The binder covered a surface of the Roadblock/LAMTOR2 domain-containing protein from Teredinibacter turnerae formed by the N-terminal helix and a neighbouring patch of loop, strand and helix residues.

Target sequence: MSQLHLKRALLELSLEHGVIGCALVATDTGFVFASTLVQSEFEIIAESARDYWILHTKNTQAFDRLGDVRNISVQHQKGLLNVQPCDDQTLLVTLAKLGHVQWQNWPEKVANLAKNLSVSAN

Starting design, a 67-residue minibinder: SEEEEERITALIHEDGREIFGLFNRLDELLEAGDPADAKEIAAIEKRIDELFDRIENRKNAVFNLMN

A model of the two together, with the target as the first chain:
Amino acid sequence: MSQLHLKRALLELSLEHGVIGCALVATDTGFVFASTLVQSEFEIIAESARDYWILHTKNTQAFDRLGDVRNISVQHQKGLLNVQPCDDQTLLVTLAKLGHVQWQNWPEKVANLAKNLSVSAN
Amino acid sequence: SEEEEERITALIHEDGREIFGLFNRLDELLEAGDPADAKEIAAIEKRIDELFDRIENRKNAVFNLMN
């Protein structure tokens, strides 16, 4: 039941205008444990996009004045990758068309998604 | 092509509307807890699984068209 609700929530995000696909990635390992695209190329992209998140953690002192990173967006020639934390152990990786998604509106959507994660201790 | 991508995206969204309606109905039936609804619940769950599969396949097709 909770896994079905997680799939529902992830699908809902993936249907936002301009979104191509969404994946949930374990922060520590890069394992893709949920995805709206069952496609090896997308899963490799999602696993690799985790590296953007890991890279920022190596330079946190330089950015102390700016506060915590809320998300990372990387604009490629053919699309945009967005990486956001869902909880301490999970990242949401989103592949989207350029210029369609208003990422500032996503924290509430991702918080709602995170409620469906079974690993939450809280 | 952009035309083909748009047509497939429209089909995905059409299925999305159906699947969310089914989730809402399922939530109502499960909250009611009436054993008489067991056949309808099973049919809804089966249709939800079928729609997830179809949406995933169509999303894969859209992803492949972006190349």
């Amino acid at each position: 039941m909770s896994q079905l609700h997680l799939k529902r929530a992830l699908l809902e995000l993936s249907l936002e205008h301009g979104v191509i696909g969404c994946a949930l990635v374990a922060t520590d390992t890069g394992f893709v444990f949920a995805s709206t695209l069952v496609q090896s190329e997308f899963e490799i992209i999602a696993e690799s996009a985790r590296d953007y998140w890991i890279l920022h953690t190596k330079n946190t002192q330089a950015f102390d004045r700016l506060g915590d990173v809320r998300n990372i967006s990387v604009q490629h020639q053919k699309g945009l990758l967005n990486v956001q934390p869902c909880d301490d152990q999970t990242l949401l990786v989103t592949l989207a068309k350029l210029g369609h998604v208003q990422w500032q509106n996503w924290p509430e959507k991702v918080a709602n998604l995170a409620k469906n994660l079974s690993v939450s201790a809280n | 092509s952009e035309e083909e991508e748009e047509r497939i995206t429209a089909l995905i969204h059409e299925d999305g509307r159906e699947i969310f309606g089914l989730f809402n109905r399922l939530d109502e039936l499960l909250e009611a807890g009436d054993p008489a609804d067991a056949k309808e619940i099973a049919a809804i769950e089966k249709r939800i699984d079928e729609l997830f599969d179809r949406i995933e396949n169509r999303k894969n097709a859209v992803f492949n068209l972006m190349n």

The binder's first helix, including Phe20 and Phe23, lay along target Leu4, Arg8, Leu11 and Leu15. Its second helix crossed target Leu11 and the Thr36–Gln39 loop, placing binder Phe63 among target Leu37, Phe42, Ile45 and Leu95. None of the binders was made or assayed; all structures and binding effects are computed predictions. Mutations always refer to the binder.

## Candidate 1: Glu56→Lys

Glu56, in the second helix, rested against target Val38. Changing it to lysine was expected to help. Lys56 extended the contact to target Thr36 and Leu37, and binder Asp49 formed a salt bridge with target Lys7. The longer side chain may have lain better along the loop. This became the working design.

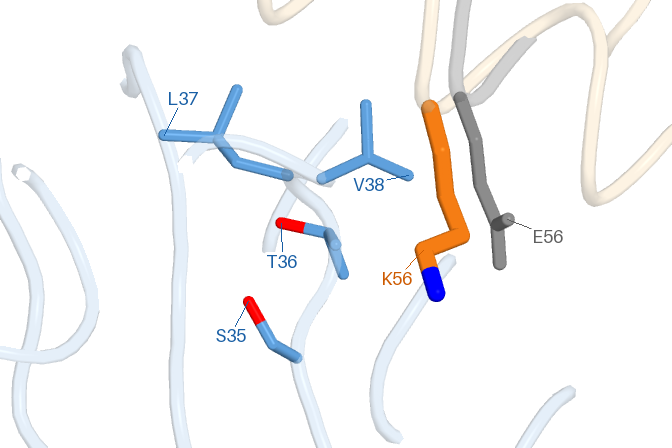
Glu56→Lys beside target Ser35–Val38, with the old side chain gray, the new one orange and target residues blue. In every panel, a dashed line is a polar contact in that particular model; the discussion ignores those that don't recur across predictions.

## Candidate 2: Gly16→Ala + Phe23→Ile

In the first helix, Gly16 only grazed target Leu15, while Phe23 lay against target Leu4 and Arg8. The pair was predicted to be advantageous and was carried forward. Ala16 now met Leu15, and Ile23 kept both of the ring's partners. Alanine adds nonpolar surface and stabilizes helices relative to glycine, but the gain could not be assigned to either mutation.

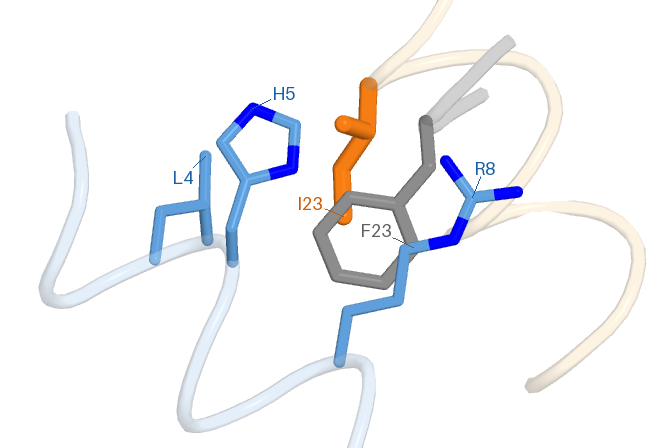
Phe23→Ile with target Leu4, His5 and Arg8.

## Candidate 3: Asp27→Ala + Met66→Ala

Asp27 touched target Met1 and hydrogen-bonded to target His5; Met66, near the binder's C-terminus, covered target Ile20 and Leu95. Shortening both was expected to hurt, and the working design stood. Ala27 scarcely reached Met1, and Ala66 had no lasting partner. Either loss could have been responsible.

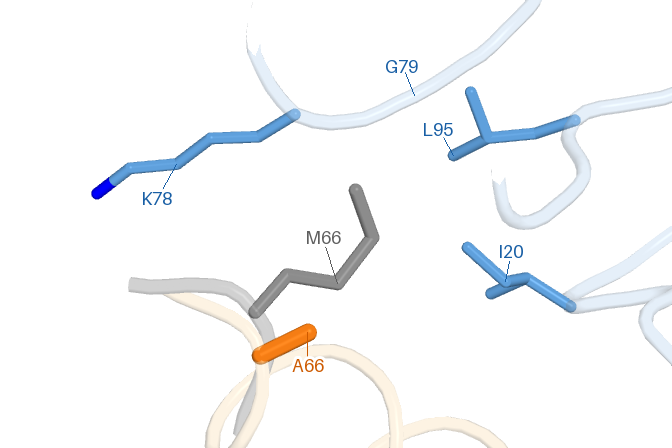
Met66→Ala with target Ile20, Lys78, Gly79 and Leu95.

## Candidate 4: Asp27→Glu

Asp27, the partner of target Met1 and His5, was lengthened by one carbon. This was predicted to be tolerated, without displacing the working design. Glu27 kept both partners and the hydrogen bond, suggesting that either acid could span the gap.

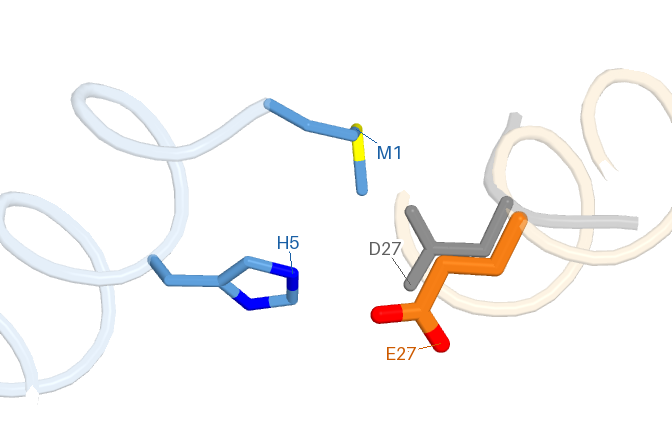
Asp27→Glu with target Met1 and His5.

## Candidate 5: Met66→Leu

Leucine replaced the methionine lying on target Ile20 and Leu95. Little change in binding was expected, and Met66 stayed. Leu66 reached Ile20 but not Leu95, so this part of the methionine's reach appeared dispensable.

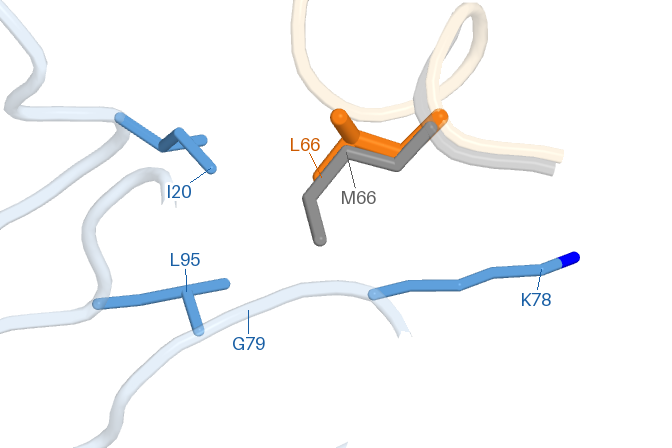
Met66→Leu with target Ile20, Lys78, Gly79 and Leu95.

## Candidate 6: Asn24→Tyr

Asn24, in the first helix, hydrogen-bonded to target Arg8. Tyrosine was predicted to be neutral and was not adopted. It found no stable contact with the target, implying that the original bond contributed little.

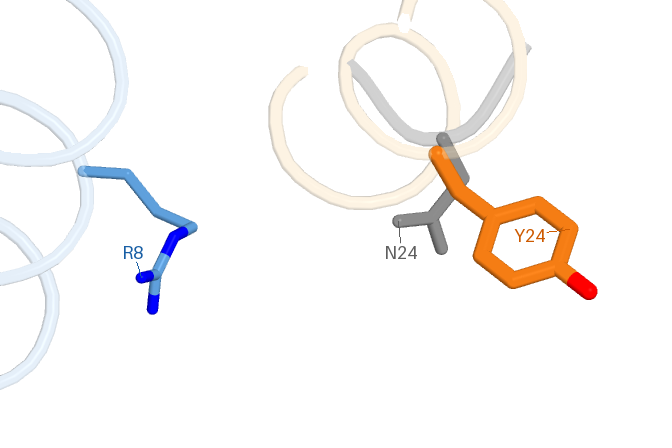
Asn24→Tyr with target Arg8.

## Candidate 7: Ile23→Ser

Ile23 sat against target Leu4 and Arg8. The prediction was that serine would be tolerated, and the working design remained as it was. Ser23 gave up Leu4 but hydrogen-bonded to Arg8, while binder Phe52 picked up Leu4. These gains may have offset the lost nonpolar contact.

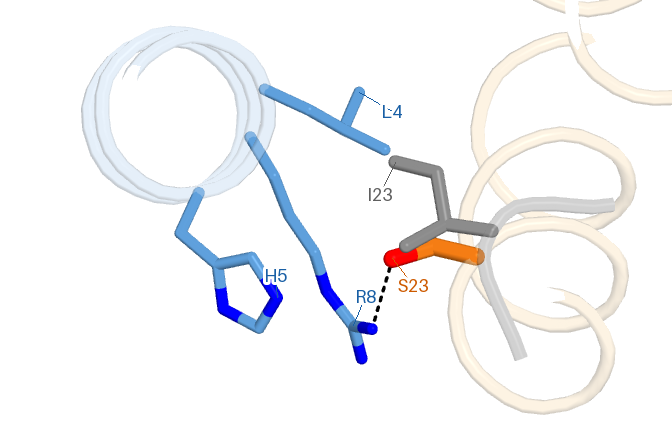
Ile23→Ser with target Leu4, His5 and Arg8.

## Candidate 8: Ile23→Lys + Lys56→Leu

Ile23 contacted target Leu4 and Arg8, and Lys56 touched target Val38 and hydrogen-bonded to the backbone of target Ser35. Together, the mutations were predicted to be severely damaging and were discarded. The binder shifted: Lys23 paired with target Glu12, Leu56 moved onto target Lys7, Leu11 and Thr36, and binder Phe20 lost target Arg8, Leu11 and Glu12. A positive charge beside Arg8 may have prompted the move, although neither mutation was examined alone.

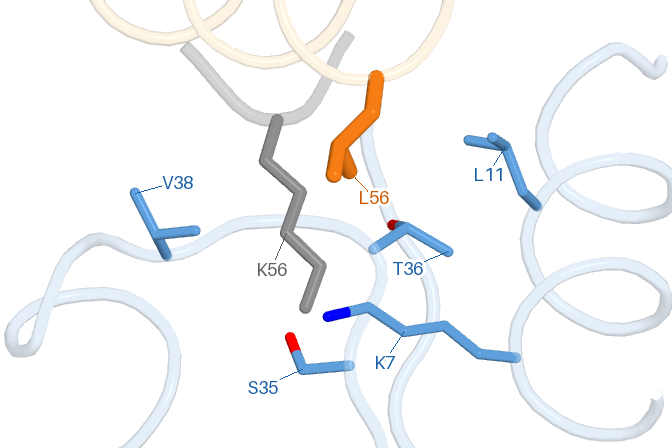
Lys56→Leu with target Lys7, Leu11, Ser35, Thr36 and Val38.

## Candidate 9: Ile12→Thr + Asn60→His

Ile12 just brushed target Leu15, whereas Asn60 hydrogen-bonded to the backbone of target Val38 and Gln39. The combination was expected neither to help nor to hurt and was not retained. Thr12 remained peripheral, and His60 touched Val38 without those bonds. Binder Lys56 regained target Thr36 and Leu37, perhaps compensating.

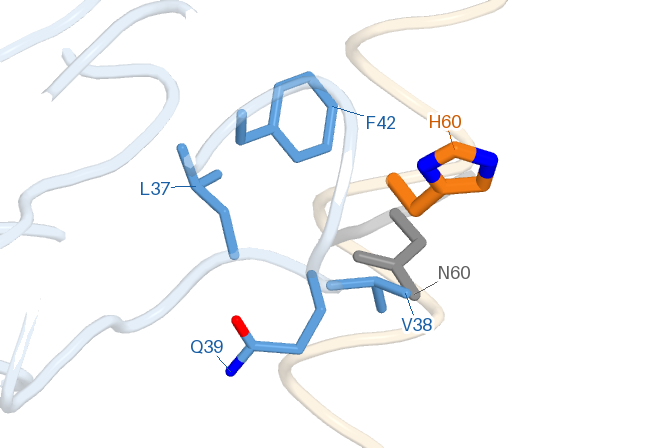
Asn60→His with target Leu37, Val38, Gln39 and Phe42.

## Candidate 10: Phe20→Gln

Phe20 spanned Arg8, Leu11, Glu12 and Leu15 on the target's N-terminal helix. Glutamine was expected to hurt binding, so the ring stayed. Gln20 made only glancing contact with Arg8. A flexible, polar side chain probably could not replace a broad ring over the leucines and the aliphatic stems of the charged residues.

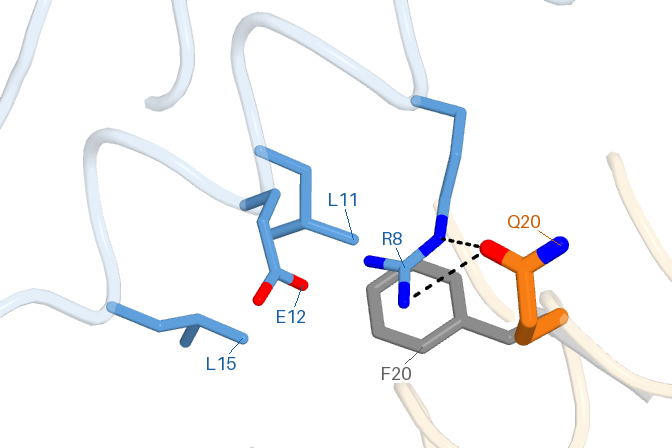
Phe20→Gln with target Arg8, Leu11, Glu12 and Leu15.

## Candidate 11: His13→Phe + Ile23→Tyr

His13 leaned on target Leu15, and Ile23 on target Leu4 and Arg8. Introducing both new rings was predicted to be highly damaging, and neither was kept. Each preserved its predecessor's partners, and Tyr23 added a hydrogen bond to the Leu4 backbone. However, binder Leu26 and Ile48 lost target Met1 and Leu4, respectively. Tyrosine's bulk may have disturbed this end, but the contacts did not explain so large a decline or single out either mutation.

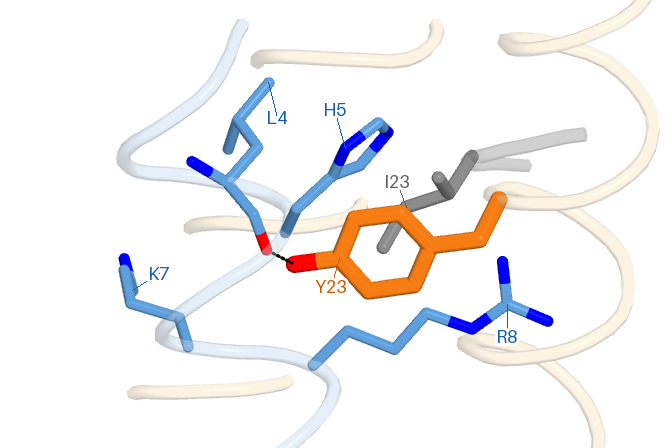
Ile23→Tyr with target Leu4, His5, Lys7 and Arg8.

## Candidate 12: Asn67→Gln

The terminal Asn67 hardly reached target Lys78. Glutamine was predicted to make no real difference, leaving the working design unchanged. It remained equally marginal, probably because this position lay at the rim of the interface.

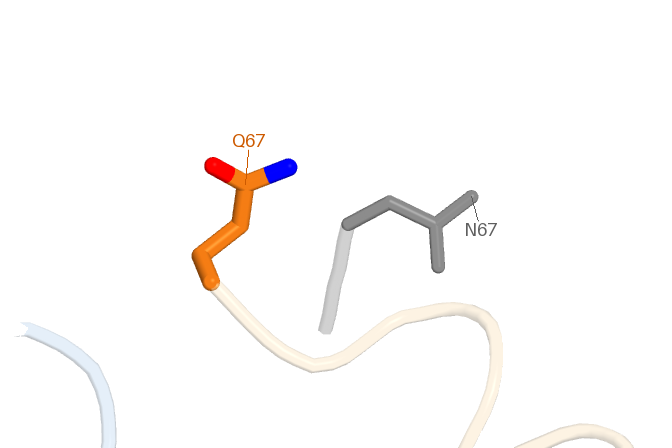
Asn67→Gln, with the old binder overlaid on the new pose and no target residue near enough to draw.

## Candidate 13: Ala16→Leu + Phe20→Val

Ala16 touched target Leu15, one turn from where Phe20 covered target Arg8, Leu11, Glu12 and Leu15. This redistribution of bulk was predicted to be damaging and was dropped. Leu16 took over Leu11 and Glu12, while Val20 retained only Arg8. Losing the ring was a plausible cause, given the glutamine result, though Leu16 may have contributed.

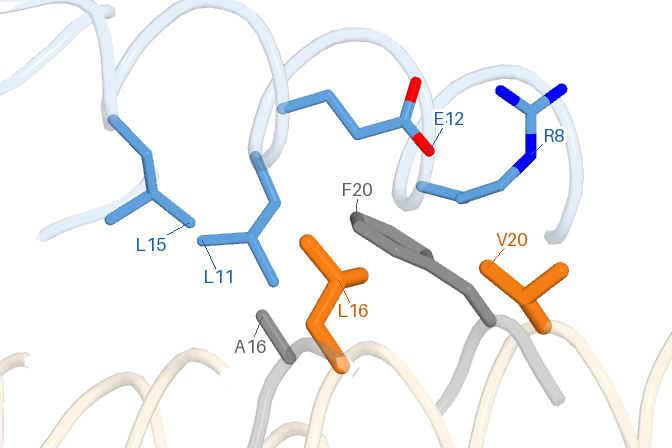
Ala16→Leu + Phe20→Val with target Arg8, Leu11, Glu12 and Leu15.

## Candidate 14: Lys59→Phe

Lys59, in the second helix, hydrogen-bonded to the side chain and backbone of target Ser14 and lay against target Thr36 and Leu37. Phenylalanine was expected to help, and it entered the working design. Phe59 gave up the hydrogen bonds but contacted all three residues and target Leu11, which binder Ala16 and Ile19 now also touched. The ring probably filled this partly nonpolar site without the cost of burying a charge.

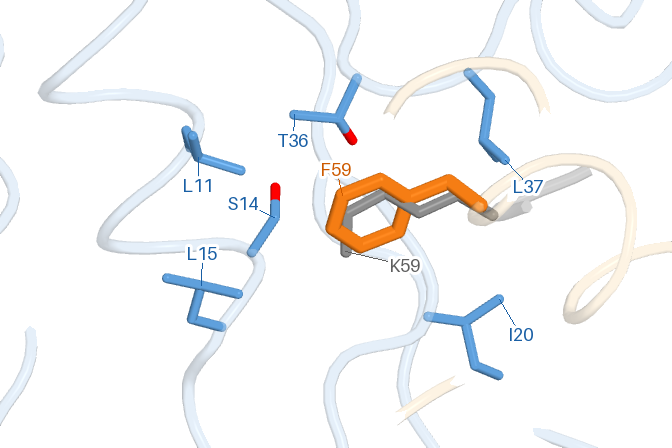
Lys59→Phe with target Leu11, Ser14, Leu15, Ile20, Thr36 and Leu37.

## Candidate 15: Ile23→Glu

Ile23 still rested on target Leu4 and Arg8. Glutamate was expected to hurt badly and was rejected. Glu23 kept both contacts and even added a salt bridge to Arg8 and a hydrogen bond to target His5, while binder Ile19 lost target Leu11. The contacts alone did not account for the result. Since neutral serine had been tolerated, stripping water from a charge beside Leu4 may have cost more than the new bonds returned.

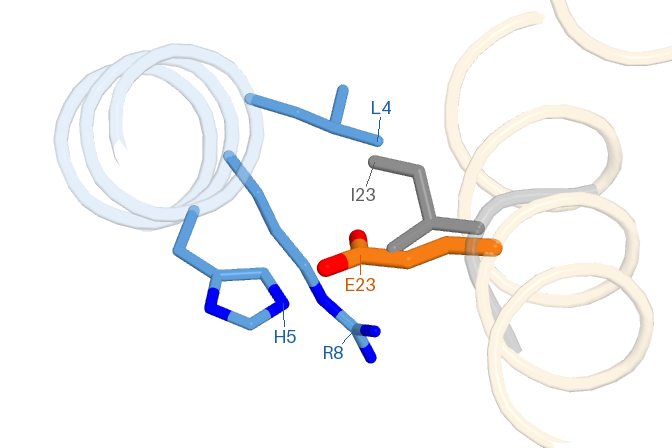
Ile23→Glu with target Leu4, His5 and Arg8.

## Candidate 16: Phe52→Val

Phe52 reached from the second helix to target Lys7 and Leu11. Valine was predicted to be damaging, and Phe52 was retained. Val52 held no consistent target contact, presumably being too short, and hydrogen bonds gained with target Gln39 did not appear to compensate.

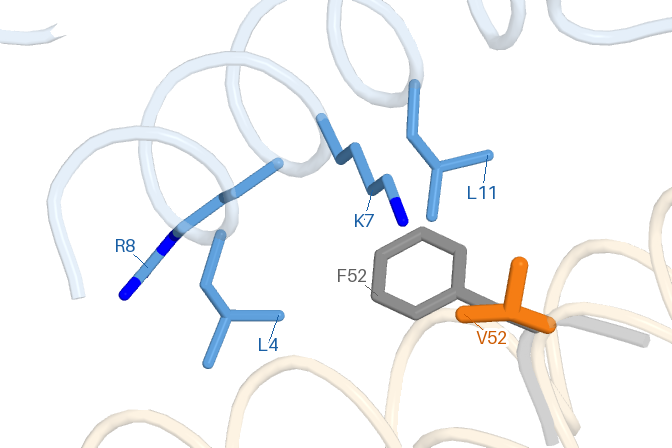
Phe52→Val with target Leu4, Lys7, Arg8 and Leu11.

## The final design

Candidate 14 was the best overall, carrying Gly16→Ala + Phe23→Ile + Glu56→Lys + Lys59→Phe. It was predicted to bind far better than the starting design, with a confidently modelled interface.

Final sequence: SEEEEERITALIHEDAREIFGLINRLDELLEAGDPADAKEIAAIEKRIDELFDRIKNRFNAVFNLMN

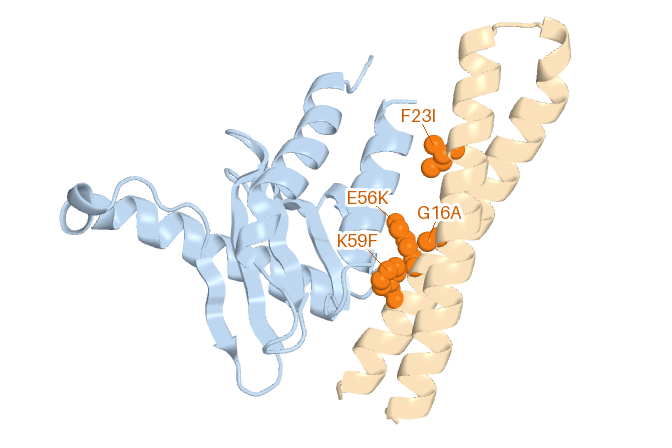
The final complex, with the target pale blue, the binder pale orange and side chains differing from the start as orange spheres.

The predictions favored broad nonpolar coverage of target Leu11 and its neighbours, supplied by phenylalanines at binder positions 20, 52 and 59. Binder Phe63 filled the adjoining hydrophobic patch, although it was never varied. Lysine was preferred to glutamate at binder position 56, beside target Val38, and alanine at 16 belonged to a favorable pair. Binder position 23 accepted uncharged isoleucine or serine, position 27 either acid, and position 66 methionine or leucine. Binder positions 12, 24, 60 and 67 tolerated the substitutions examined.

The predictions argued against shrinking the binder's rings at 20 or 52, cutting both 27 and 66 to alanine, or placing glutamate at 23. Lysine and tyrosine at 23 were also suspect, though seen only in pairs. On this surface, well-fitted nonpolar side chains were a better guide to predicted binding than additional hydrogen bonds or salt bridges.